Binder design against a PadR family transcriptional regulator

The target was a DNA-binding PadR family transcriptional regulator, and the starting design was a 64-residue minibinder.

Target sequence: MISMKKTPPYRQQEPLDSDKPRPAAMGGKEHCLGGRKHRRERMFDSADIRLLIMHFLAQGPAHGYELIKAIQELSKGEYTPSASIVYPNLTFLEEQGMASPVYDGAGKKQYRLTEEGQSLLDVQRGNLNGIIDRLYSMAILSNNRSIPEMQRAINNIRTALNLRLAKGKISQQALYNIIDALDNAAKEIERS

Starting design: SSESRKERIKRAFRREMREGKREMKELVREARAAGKKIDEKKMERRFDEMADYPEKELDELLAQ

Computed backbone of the complex, before any changes:
Amino acid sequence: MISMKKTPPYRQQEPLDSDKPRPAAMGGKEHCLGGRKHRRERMFDSADIRLLIMHFLAQGPAHGYELIKAIQELSKGEYTPSASIVYPNLTFLEEQGMASPVYDGAGKKQYRLTEEGQSLLDVQRGNLNGIIDRLYSMAILSNNRSIPEMQRAINNIRTALNLRLAKGKISQQALYNIIDALDNAAKEIERS
Amino acid sequence: SSESRKERIKRAFRREMREGKREMKELVREARAAGKKIDEKKMERRFDEMADYPEKELDELLAQ
């Protein structure tokens, strides 16, 4: 029996009853240009999760919780899917014949990828690679935003903007000057 | 609170599994709209079986 390389860590983010708000990379606001703000906001949809599940099952039989840990480790800890999305998608894969039960030495249910599941994974290899690239990009972004000089610069702009806007009614000329400064900074950042 | 750590973990897990059943119903709706045959009761039984963890494994799963 081929087991997962190691027991994946459980998804730690987003316990629904946490006292603390989840840290948001964007300061707790939705800033998706292009109108991607919908009723649900998820980093990966169910189709993405199913591909990740099949990817790990192709490496060997796994319990449902091991799949959560494997995805977390693949993202270097930046993304931990909830059991509330992984488990229903795993049962969906079983219902569709893409995964099949097998029992470990303690009688606990594991899943293996079926031949049909492997075929679907192979057809979807390009989409899977894109998902893996997105997971790696999350880790890179998180690391770069954690650089202290980067954090200081971002906070300086945030503070300057907030202090200016709090002074009172803003003139039309001051407004345009602020907008021009922000637009120019964005252009310079894009050319870095 | 006088609630034990184990009871807090169990309550959080049950809430997460309730959310999981809602997600499963979304998957069923999407699949049926795509013309797939789905036995929803069978899926629900499979989900419930998967969610039945031993207490120790549940502690590891939630305690990170």

The binder laid two helices against the target helix running from Ala83 to Gln96. From helix 1, Glu16 and Glu23 made hydrogen bonds, while Leu27 and Ala31 leaned on target Phe92. From helix 2, Met43, Phe47 and Met50 covered the stretch from target Tyr87 to Glu95, and Arg46 formed salt bridges to Glu94 and Glu95. All structures and binding changes here were computed, and none was checked by experiment. Mutations refer to the binder, and each variant was compared with the baseline, the best design up to that point.

1. R11E was predicted to leave binding about the same. Neither arginine nor glutamate at this helix 1 position held a steady contact with the target, which probably explains why reversing the charge mattered so little. The baseline stood.

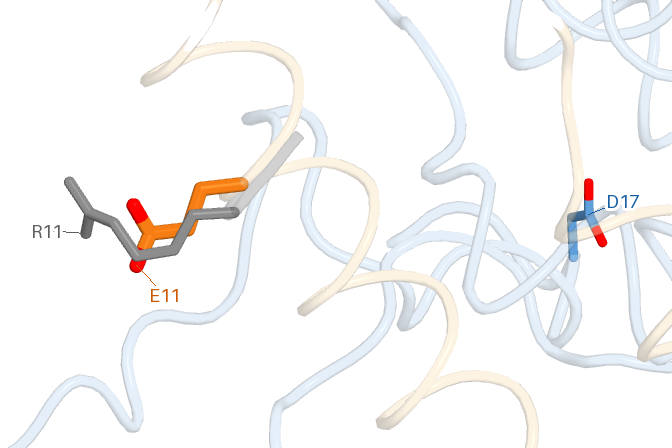
R11E near target Asp17, with the old side chain in gray, the new one in orange and the target in blue. Each close-up shows one of several predicted models, with close polar atoms joined by dashes; the text follows the consensus of the predictions, so the two can differ.

2. M43V was predicted to bind far worse and was dropped. Met43 had reached from helix 2 to target Thr91, Phe92 and Glu95; with valine, no reliable complex could be modelled. Valine is short, branched and less comfortable in a helix, so it plausibly could not fill the same space.

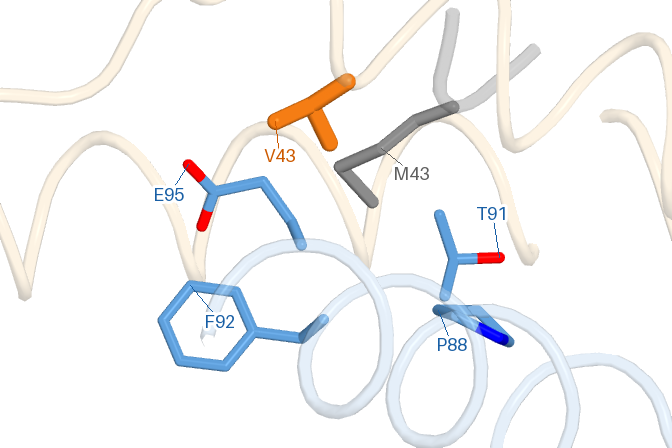
M43V beside target Pro88, Thr91, Phe92 and Glu95.

3. M24L+K42R was predicted to bind better and became the baseline. In helix 1, Met24 had only grazed target Pro88 and Thr91, whereas leucine settled against both. In helix 2, Arg42 turned lysine's faint contact with target Glu95 into a salt bridge. Either the closer nonpolar fit or the charge pairing could have helped.

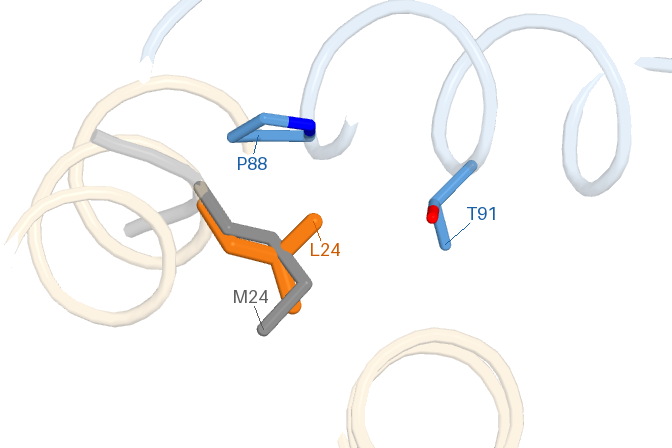
M24L beside target Pro88 and Thr91.

4. R5I+E16D+K36R+L61Q made no real difference to predicted binding and was not kept. The binder shifted, and Asp16 hydrogen-bonded to target Tyr10 and Ser82 instead of the Ala83 backbone. Arg36, in the loop, gained a hydrogen bond to target Gln96, Gln61 made only glancing contacts, and position 5 stayed clear. New hydrogen bonds did not guarantee progress.

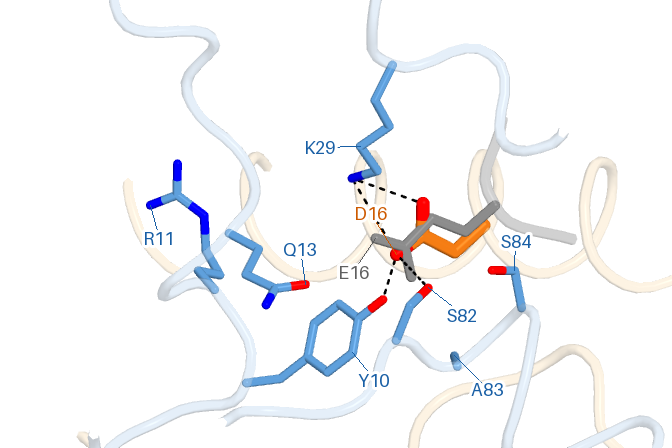
E16D with nearby target residues, including Tyr10, Ser82 and Ala83.

5. For E16T+M17Y+F47Y+E60Y, predicted binding was essentially unchanged, so the baseline stayed. Thr16 rested against target Ala83 and Ser84 without glutamate's hydrogen bond, Tyr17 lost methionine's hold on Ala83 and Tyr87, and Tyr60 found no partner. Tyr47 kept phenylalanine's contacts with target Tyr87 and Pro88. The binder moved, bringing its Glu30 into a salt bridge with target Arg50, so gains and losses may have cancelled.

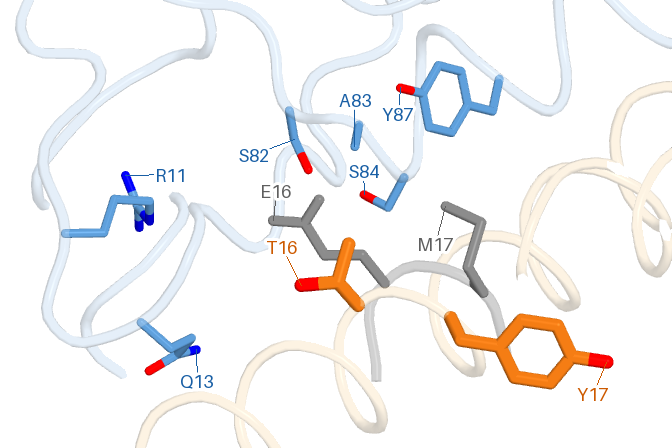
E16T+M17Y near target Ser82, Ala83, Ser84 and Tyr87.

6. F13M+M17E was predicted to bind worse and was discarded. In helix 1, Phe13 had lain against target Tyr87, and Met17 against Ala83 and Tyr87. Neither replacement kept a steady contact, suggesting that the cost came from uncovering this largely nonpolar patch.

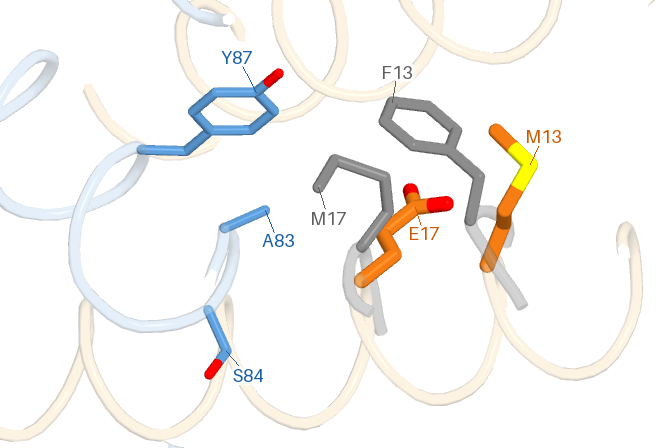
F13M+M17E near target Ala83, Ser84 and Tyr87.

7. E23M+A31K+R32Q+M50E was set aside, being predicted to bind far worse. It gave no trustworthy binding pose. In the baseline, Glu23 hydrogen-bonded to target Ser46, Ala31 sat against Phe92, and Met50 touched Tyr87, Leu90, Thr91 and Tyr111, while Arg32 had no partner. A long, charged lysine might fit poorly against Phe92, but no single mutation could be blamed.

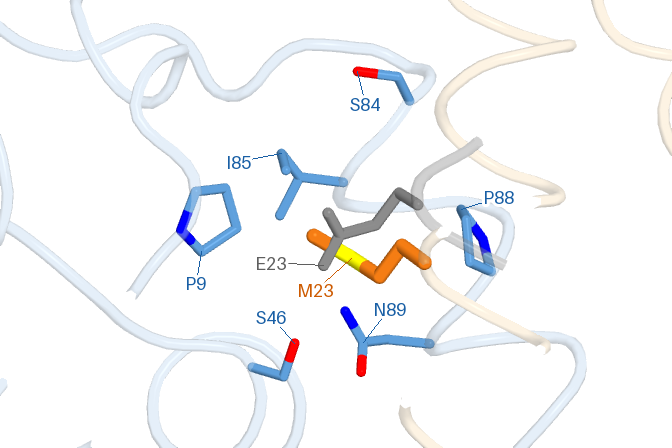
E23M with nearby target residues, including Ser46, Ile85 and Pro88.

8. E23R+L24M was predicted to bind about as well as the baseline, which was retained. Arg23 lost the hydrogen bond to target Ser46 but still lay along Ile85 and Pro88, and Met24 loosened the contact with Pro88 and Thr91. The carbon stem at position 23 may have mattered more than its charge.

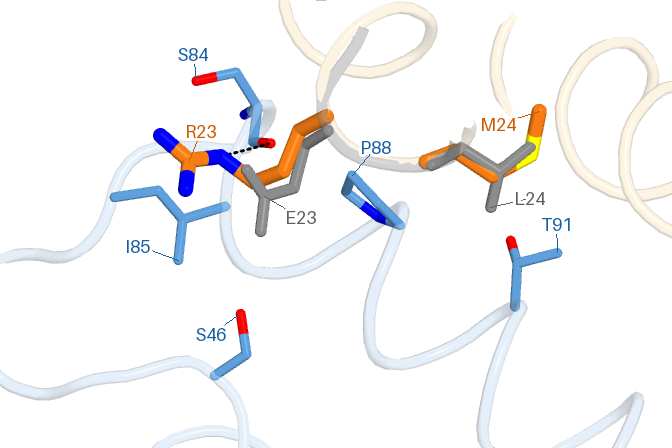
E23R+L24M beside target Ser46, Ile85, Pro88 and Thr91.

9. L27E+E57R was predicted to bind far worse and was rejected. Leu27 in helix 1 had nestled against target Pro88, Asn89 and Phe92; glutamate kept only Phe92 of these, though it paired with Arg50. Arg57 in helix 2 leaned on target Tyr65. The binder shifted, and its Glu23 lost Ser46 and Pro88. The new salt bridge apparently could not repay the disturbed nonpolar packing.

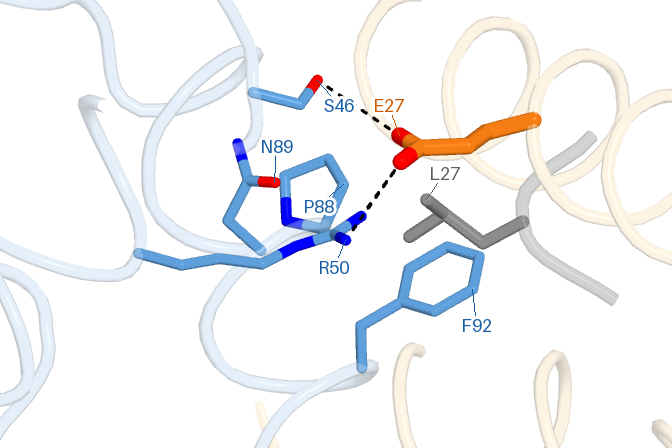
L27E among target Ser46, Arg50, Pro88, Asn89 and Phe92.

10. With G20R, predicted binding was far worse, and the baseline held. Gly20 in helix 1 had just brushed target Ser84 and Pro88, and the arginine variant could not be placed with confidence. Having no side chain, glycine probably let the helices approach too closely for arginine to fit.

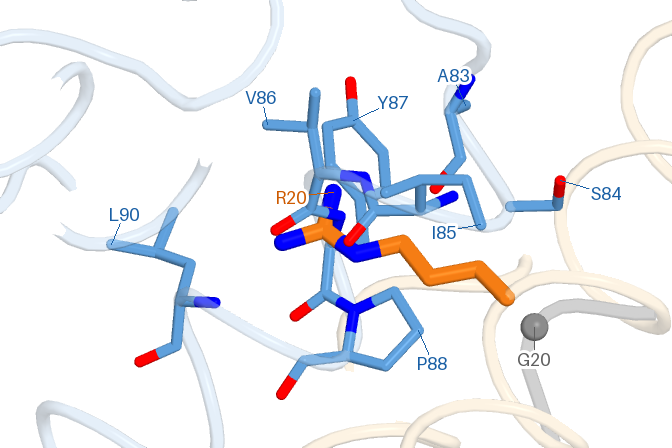
G20R overlaid on the earlier design's pose, near target Ser84, Tyr87 and Pro88.

11. E16L+G20A was also predicted to bind far worse and was dropped. No dependable pose emerged. Leucine could not make Glu16's hydrogen bond to the target Ala83 backbone, but variant 5 had tolerated that loss. Suspicion therefore fell on even a methyl group at position 20, although alanine was not tested alone.

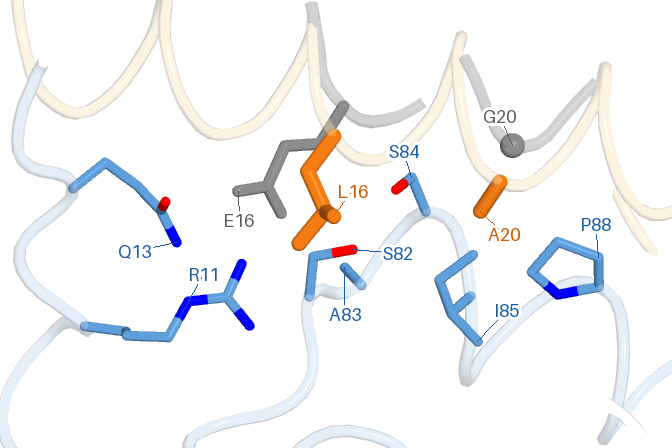
E16L+G20A overlaid on the earlier design's pose, near target Ser82, Ala83, Ser84 and Pro88.

12. F47Y was predicted to bind better and was carried forward. Both rings lay against target Tyr87 and Pro88, and no hydrogen bond appeared for the new hydroxyl, so the local contacts did not explain the gain. Elsewhere, binder Phe13, Glu16 and Met43 picked up contacts, hinting at a subtle resettling. The other mutations in variant 5 may have masked this benefit.

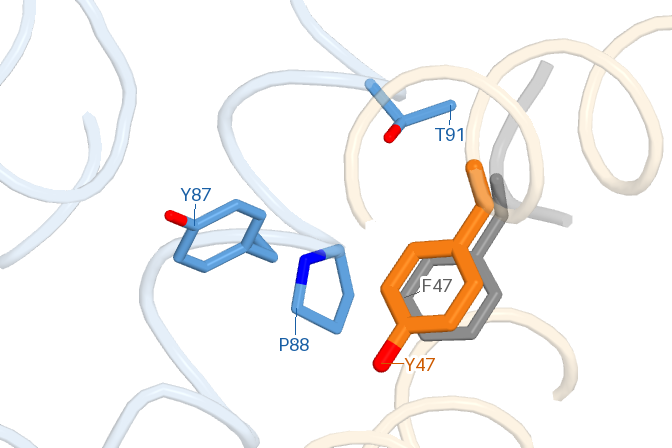
F47Y beside target Tyr87, Pro88 and Thr91.

13. I38V+M50E+Y53M+P54L improved predicted binding and became the baseline. In helix 2, Glu50 gave up methionine's contact with target Leu90 but stayed against Tyr87 and Tyr111, adding a salt bridge to Lys109 and a hydrogen bond to Tyr111. Met53 abandoned tyrosine's hydrogen bond and packing with Tyr87, while Leu54 reached that ring as proline had not. Val38, like isoleucine, only skimmed the target from the loop. Credit could not be divided, but glutamate at position 50 was evidently acceptable here, despite its presence in variant 7.

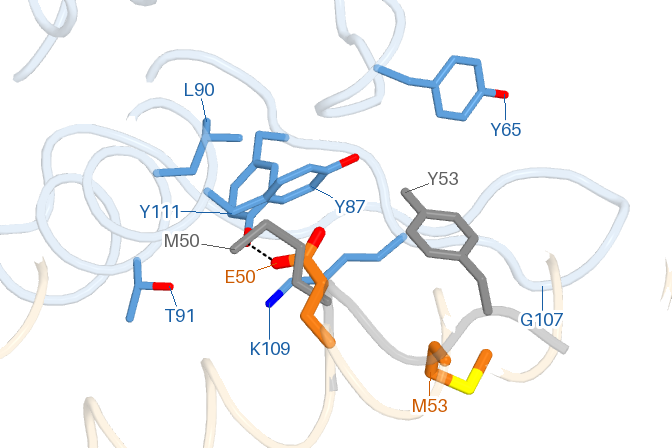
M50E+Y53M with nearby target residues, including Tyr87, Gly107, Lys109 and Tyr111.

14. V38R+D39N+M43V+Y47F was predicted to bind far worse and was not kept. The binder shifted, Val43 lost methionine's contact with target Phe92, and Asn39 lacked the backbone hydrogen bond that Asp39 had made to Glu95. Arg38 remained peripheral, and Phe47 still covered Tyr87 and Pro88. M43V and Y47F each went against an earlier single-mutation result, making both likely contributors.

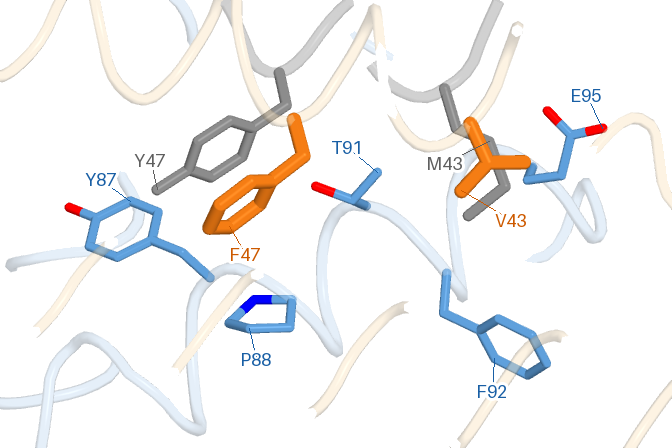
M43V+Y47F beside target Tyr87, Pro88, Thr91, Phe92 and Glu95.

15. L24M+Y47F+E50M+M53Y, a set of reversions, was predicted to bind worse, leaving the baseline in place. Met24 only grazed target Pro88, Phe47 kept the ring contacts, and Met50 lost the polar links to Lys109 and Tyr111. Tyr53 hydrogen-bonded to the target Lys109 backbone, which seemingly did not compensate.

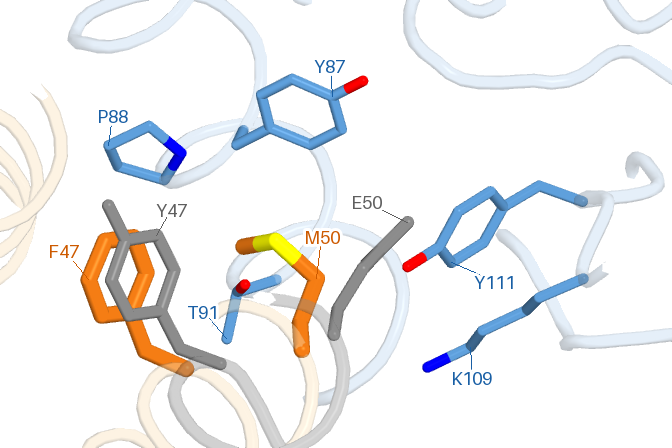
Y47F+E50M beside target Tyr87, Pro88, Thr91, Lys109 and Tyr111.

16. R42K+R46L left predicted binding about level and was not adopted. Both helix 2 positions lost their salt bridges, yet Lys42 still touched target Glu95 and Leu46 touched Glu94. Such charge pairs may contribute little when water competes for them.

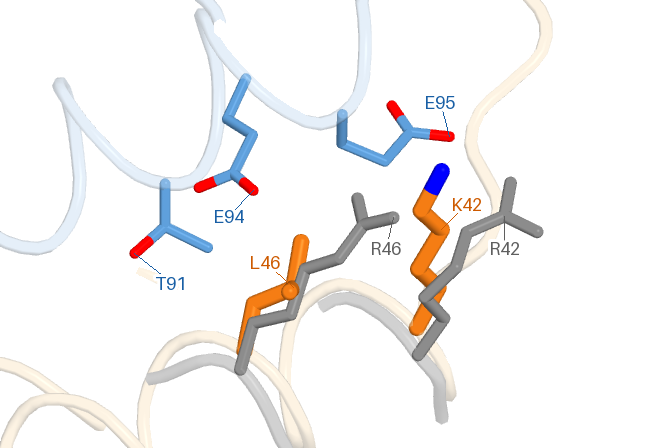
R42K+R46L beside target Thr91, Glu94 and Glu95.

The best design was variant 13, carrying M24L+I38V+K42R+F47Y+M50E+Y53M+P54L. It was predicted to bind far better than the start, with a confidently modelled interface.

Final design: SSESRKERIKRAFRREMREGKRELKELVREARAAGKKVDEKRMERRYDEEADMLEKELDELLAQ

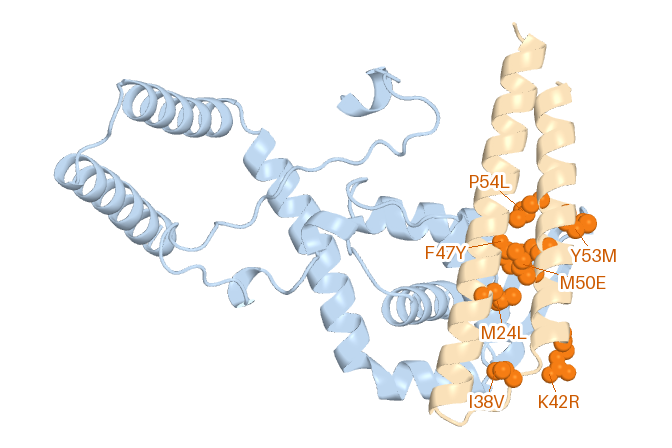
The final complex, with the target in pale blue, the binder in pale orange and side chains that differ from the start as orange spheres.

Overall, the predictions favored close nonpolar cover of target Tyr87, Pro88, Thr91 and Phe92. On the binder, that meant leucine at 27, a long methionine at 43, tyrosine over phenylalanine at 47, and glycine at 20, where the helices apparently met most closely. Leu24, Ala31 and Leu54 completed this surface, though their individual worth was not established. Around it, Glu50 suited target Lys109 and Tyr111, while the polar contacts of Glu16, Glu23, Arg42 and Arg46 appeared more replaceable. The predictions argued against adding a side chain at 20 or using valine at 43 and, less directly, against putting charge at 27 or uncovering target Tyr87.